Target, the uncharacterized protein YjdI from Escherichia coli O157:H7: MDQALLDGGYRCYTGEKIDVYFNTAICQHSGNCVRGNGKLFNLKRKPWIMPDEVDVATVVKVIDTCPSGALKYRHK

Starting design, an 88-residue minibinder: GPPAILHVFAIPEKDGKHVTAAVMDEDGDVKAETLPNGKFSKKERKEFKKLIKEFVKEKGRKVSDKDVDRAIDEVDVKGKKKVPLLVN

The two are predicted to dock like this:
């Protein structure tokens, strides 16, 4: 777990190969991330971010399209 | 405890016919439902209001009907993407 991200207000959604971090305060709710991949992000699911539902390359690609910095990832 | 901030929003779905209407807290917990795209009907507004109130209750908080109605108006009528809702 990346403590600097946790200290910065990010919540960690853990995967086996990659972790995804999300910060609600930064999020612009643009929909790019949610619409980018419905297996990775689904607001009607708990937890709504599931990093293991797609391959690592897809996690990286989708998160790199998020302009606000509300989403980060860390490889394991 | 101290007051908290929730975020109320609706994100268009890929089909162009629906939105995901949602409320999220600062920790990223979320409650959401699918509603038709376009201005909310009276029934859809009531459903979204119920969703928000249930989420507030699950967090052990309280919110006035007036503040919930205003947040929904800002999303639905004014088209705002991110609407803060202060809850006590």
């Amino acid at each position: 777990m990346d403590q600097a991200l946790l200290d910065g207000g990010y919540r960690c959604y853990t995967g086996e190969k990659i972790d995804v971090y999300f910060n609600t305060a930064i999020c612009q709710h643009s929909g790019n991330c949610v619409r980018g991949n419905g297996k990775l992000f689904n607001l009607k699911r708990k937890p709504w971010i599931m990093p293991d539902e797609v391959d690592v390359a897809t996690v990286v690609k989708v998160i790199d399209t998020c302009p606000s910095g509300a989403l980060k990832y860390r490889h394991k | 405890g101290p007051p908290a901030i929730l975020h109320v929003f609706a994100i268009p779905e890929k089909d162009g016919k629906h939105v995901t209407a949602a409320v999220m807290d600062e920790d990223g917990d979320v409650k959401a439902e699918t509603l038709p795209n376009g201005k909310f009907s009276k029934k859809e507004r009531k459903e979204f209001k119920k969703l928000i109130k249930e989420f507030v209750k699950e967090k052990g908080r309280k919110v006035s009907d007036k503040d919930v109605d205003r947040a929904i108006d800002e999303v639905d009528v004014k088209g705002k993407k991110k609407v803060p809702l202060l809850v006590n």

The site on the target combined hydrophobic side chains (F22, L43, W48) with polar and basic ones (R11, T24, H29, R35, K44). The starting binder met it with three strands and nearby loops. Binder F9, T20, V30 and A32 gathered around target L43, while binder M24 lay against target F22, T24 and W48. Salt bridges joined binder E13 to target K44 and binder D29 to target R11. All structures and binding effects here were computed predictions, not measurements.

The first step made the replacements H7D and K81P. Relative to the starting design, predicted affinity was raised. On strand 1, binder H7 had only grazed target T24 and H29, whereas D7 rested against H29 and hydrogen-bonded to it, as a carboxylate readily can with histidine. Binder M24 also reached H29, and loop position 81 stayed peripheral. D7 seemed the likelier contributor, though it was not tested alone. Both replacements entered the working design.

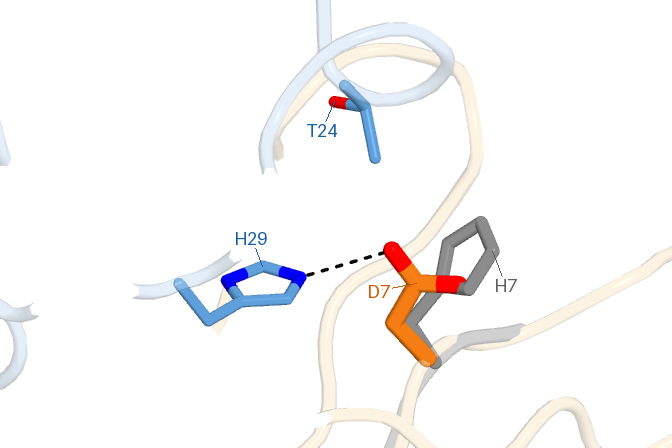
H7D beside target T24 and H29, with the old side chain gray, the new one orange and target residues blue. In every panel, a dashed line is a polar contact in that particular model; the discussion ignores those that don't recur across predictions.

Benchmarked against the working design, the G28S and K31E variant ranked slightly higher for predicted binding. Both positions lay on strand 3. Binder S28 kept glycine's backbone hydrogen bonds to target T24 and W48, added side-chain bonds to Y13 and W48, and touched F22. Binder K31 had lacked a steady partner, but E31 formed a salt bridge with target K46. Either gain could have helped, and both replacements were kept.

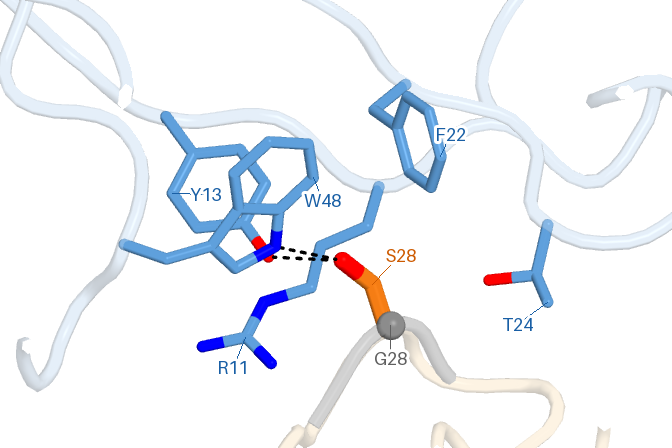
G28S with target R11, Y13, F22, T24 and W48.

In models of the complex, the E26K and K53L variant bound about as favorably as the working design. Binder loop residue 26 merely brushed target T24 with either charge, and position 53 on helix 1 made no lasting contact. Binder K14 lost its hold on target R35 without evident net cost. Neither replacement was kept.

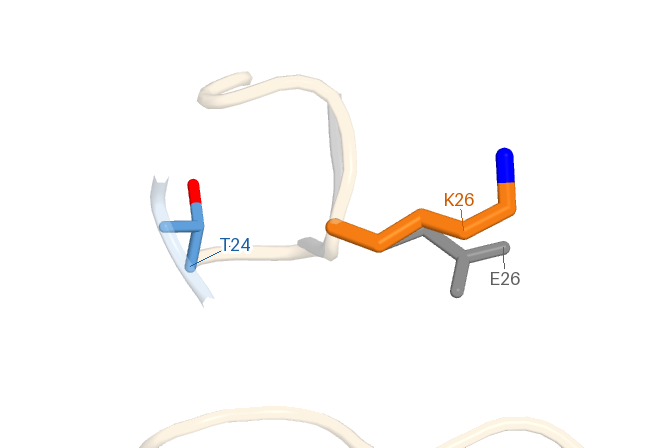
E26K beside target T24.

Put simply, T20V and V77K were predicted to make the binder stick about as tightly as before. On strand 2, valine leaned on target L43 as the similarly sized threonine had. Binder position 77, on helix 2, had no steady partner either way. The salt bridge from binder E13 to target K44 lapsed. The working design stood.

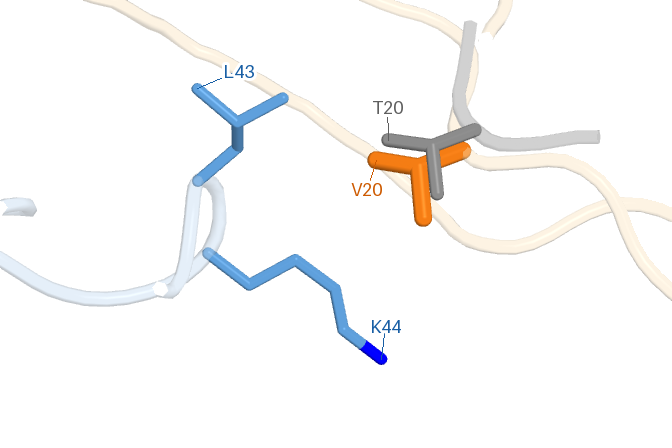
T20V with target L43 and K44.

When introduced together, K14A and S28H greatly impaired predicted binding. The alanine, in a binder loop, gave up lysine's packing and hydrogen bond with target R35. Binder H28 pressed against target R11, F22 and T24 but lacked serine's bonds to Y13 and W48, suggesting that the ring fitted poorly. Binder D7 and F9 also lost contacts with target H29. Both replacements were dropped.

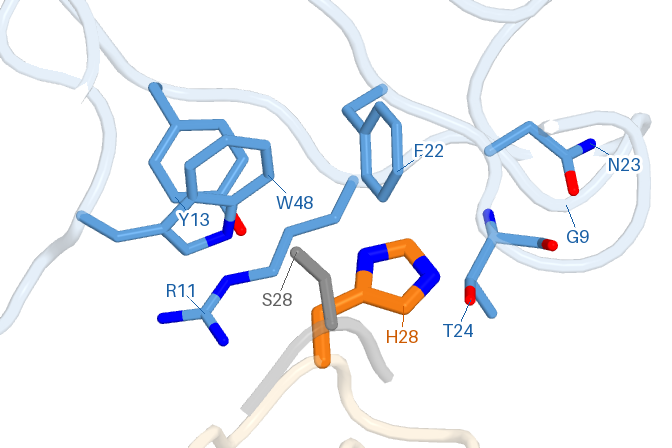
S28H among target residues including R11, Y13, F22, T24 and W48.

The modelled interface after I11M and T20M was plausibly less stable than the working design's. On strand 1, binder M11 retained target G31 and V34 but exchanged H29 for L43. Binder M20 kept target L43 and extended to K44, whose salt bridge with binder E13 disappeared. The longer, more flexible chains may have cost more to order than their packing repaid. The pair was set aside.

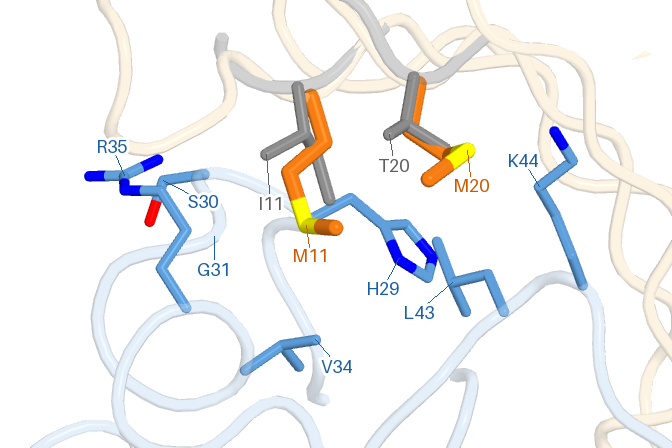
I11M and T20M with target H29, S30, G31, V34, R35, L43 and K44.

The next step combined F9W and T20I. Relative to the working design, predicted affinity was sharply lowered. Binder F9, on strand 1, had touched target H29 and L43; W9 kept L43 and reached F22, C27 and V34, but left H29. Binder I20 still met target L43. Binder D7 and E13 lost their bonds to target H29 and K44, respectively. The larger indole perhaps disturbed the arrangement around H29. Neither replacement advanced.

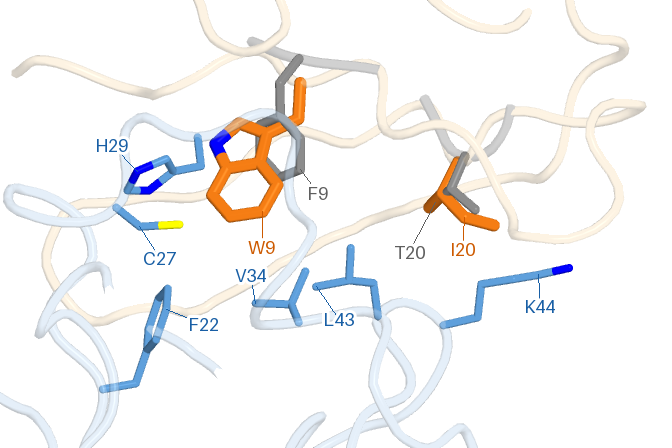
F9W and T20I with target F22, C27, H29, V34, L43 and K44.

Benchmarked against the working design, the A22S and E26K variant ranked slightly higher for computed binding. On strand 2, binder S22 made a glancing contact with target L43 where alanine had no steady one. Binder residue 26 still only skimmed target T24, and binder E13 lost its salt bridge to target K44. These contacts did not explain the gain. Both replacements were carried forward.

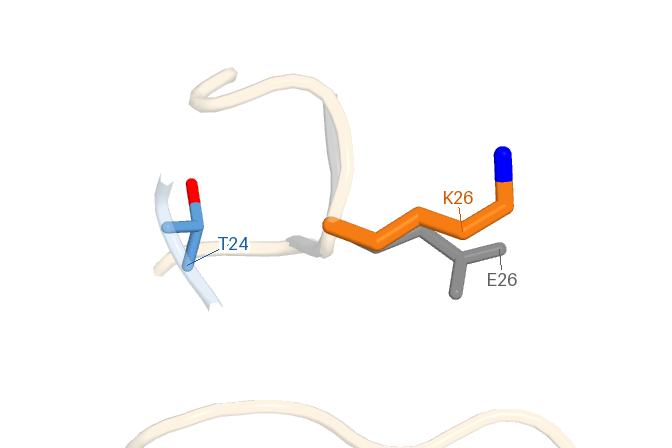
E26K next to target T24.

In the modelled complex, the S28I and E31K variant bound far less favorably than the working design. Binder I28 lay against target R11 and Y13 but lost the hydrogen bonds to Y13, T24 and W48, probably because it was bulkier and lacked a hydroxyl. Binder K31 gave up the salt bridge to target K46, which paired with binder D29 instead. The variant was discarded.

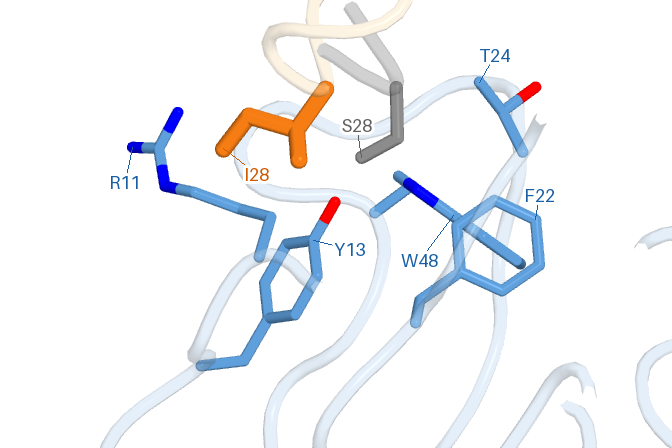
S28I with target R11, Y13, F22, T24 and W48.

In short, I11F and A32I were expected to make the binder stick much less tightly. Binder I11 had fitted against target G31 and V34, and binder A32, on strand 3, against target L43. The variant could not be placed reliably, so crowding by the larger side chains remained a guess. The working design was unchanged.

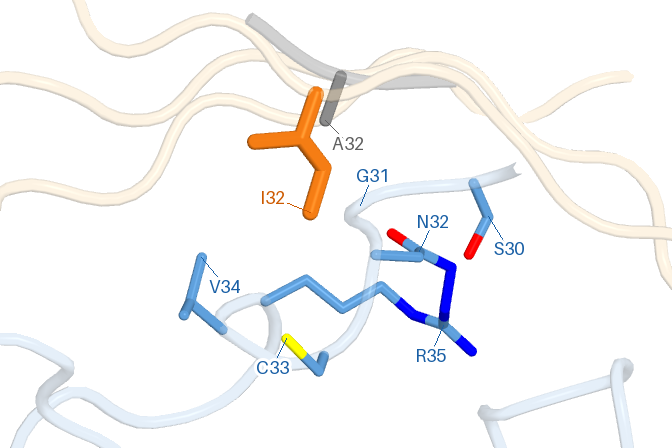
A32I, with the old binder laid onto the new pose and target S30 through R35 drawn.

Introduced into the working design, D7H and E44D severely impaired modelled binding. Binder H7 lost aspartate's hydrogen bond and packing with target H29, and scarcely reached T24. Binder P12 and K14 also lost hydrogen bonds to target R35. Binder position 44, on helix 1, had no steady contact, making D7H the likelier cause. Neither was retained.

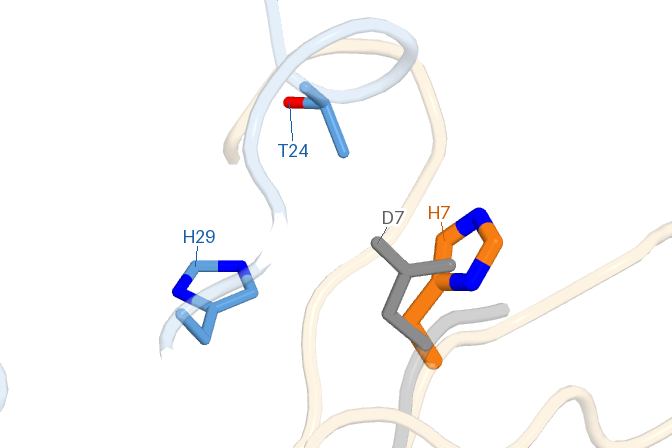
D7H beside target T24 and H29.

The predicted interface after F9W and S28D was much less stable than the working design's. Binder F9 had covered target H29 and L43, and binder S28 had bonded to target Y13, T24 and W48. No trustworthy arrangement emerged for the variant, leaving its contacts and each replacement's share unknown. Both were dropped.

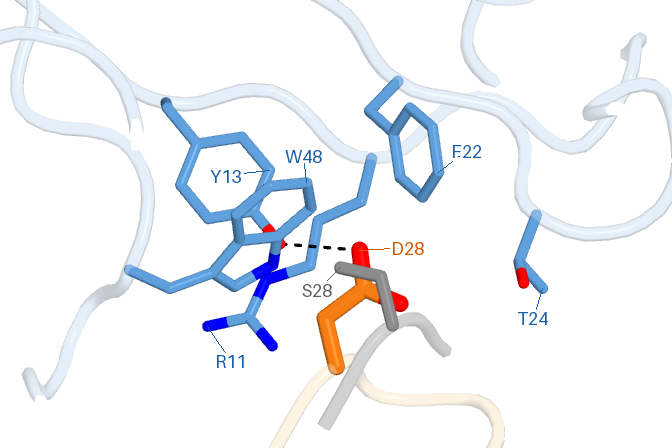
S28D with target R11, Y13, F22, T24 and W48.

Another step paired D7H with E31K. Relative to the working design, computed affinity was lowered. Binder H7 settled against target T24 instead of bonding to H29, and binder K31 forfeited the salt bridge to target K46. This supported a role for the acids, although it was unclear why the loss was milder than with D7H and E44D. The working design stood.

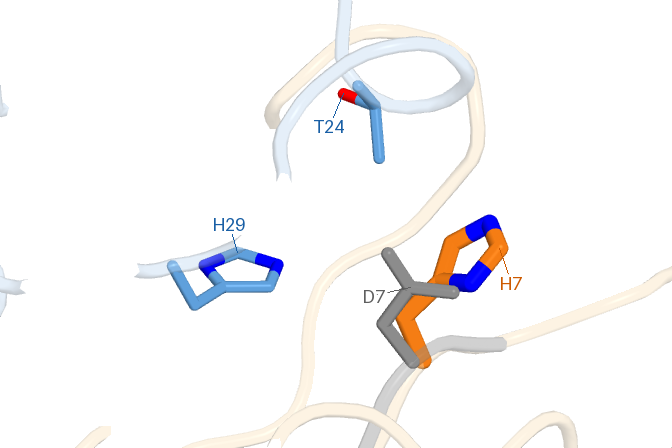
D7H with target T24 and H29.

Benchmarked against the working design, the I11V and S28D variant ranked far lower for predicted binding. Binder V11 kept target V34 but traded G31 for L43. Binder D28 hydrogen-bonded to target Y13 and T24, yet lost the backbone bonds to T24 and W48, and binder D29 parted from target R11. A carboxylate at 28 may have unsettled the neighboring backbone. The pair was set aside.

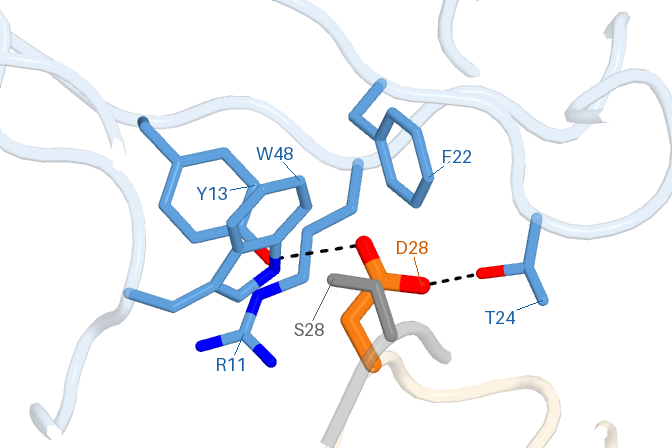
S28D among target R11, Y13, F22, T24 and W48.

In models of the complex, the T20M and M24I variant bound far less favorably than the working design. Binder M20 again added target K44 to its L43 contact. On strand 2, binder I24 kept target F22 and T24 but missed W48, perhaps lacking methionine's reach. Binder S28 also lost its backbone bond to target T24. Neither replacement was kept.

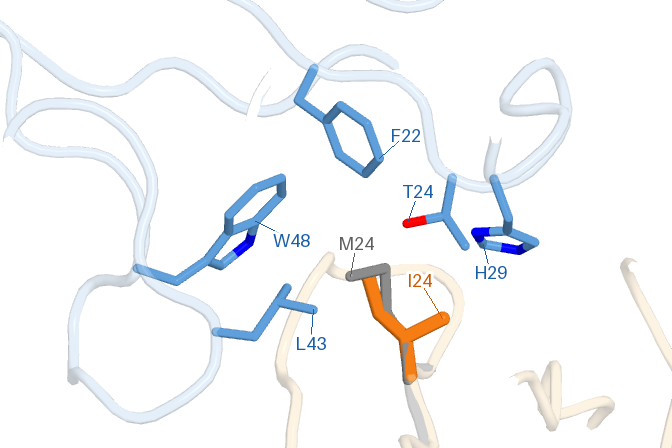
M24I with target F22, T24, H29, L43 and W48.

The best design carried H7D, A22S, E26K, G28S, K31E and K81P, and was predicted to bind far better than the start, with a confidently modelled interface.

Final sequence: GPPAILDVFAIPEKDGKHVTASVMDKDSDVEAETLPNGKFSKKERKEFKKLIKEFVKEKGRKVSDKDVDRAIDEVDVKGKPKVPLLVN

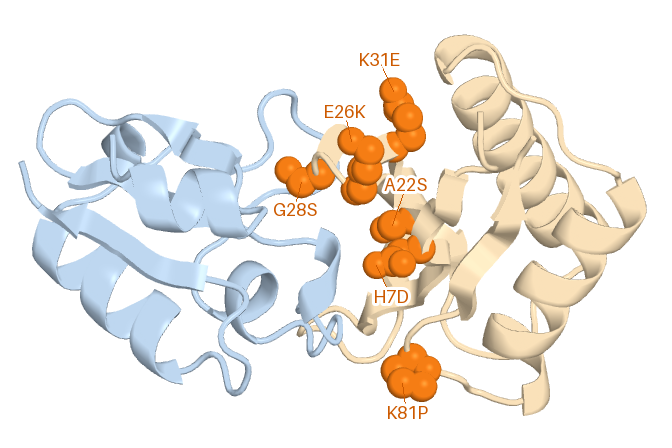
The final complex, with the target pale blue, the binder pale orange and side chains that differ from the start as orange spheres.

For this target, the predictions favored an aspartate at binder position 7 to hydrogen-bond with target H29, and a glutamate at 31 to pair with target K46. At binder position 28 they favored serine, which reached target Y13 while preserving backbone bonds to T24 and W48. The packing they favored placed binder F9, T20, V30 and A32 around target L43, binder I11 against target G31 and V34, and a long, flexible binder M24 across target F22 and W48. Valine appeared tolerable at binder position 20, and the E13 salt bridge to target K44 seemed dispensable.

The predictions disfavored variants with histidine, isoleucine or aspartate at binder position 28, with larger side chains at 9, 20 or 32, with methionine, phenylalanine or valine at 11, with isoleucine at 24, or without the acids at 7 and 31. Because replacements always came in pairs, each single-position preference remained an inference.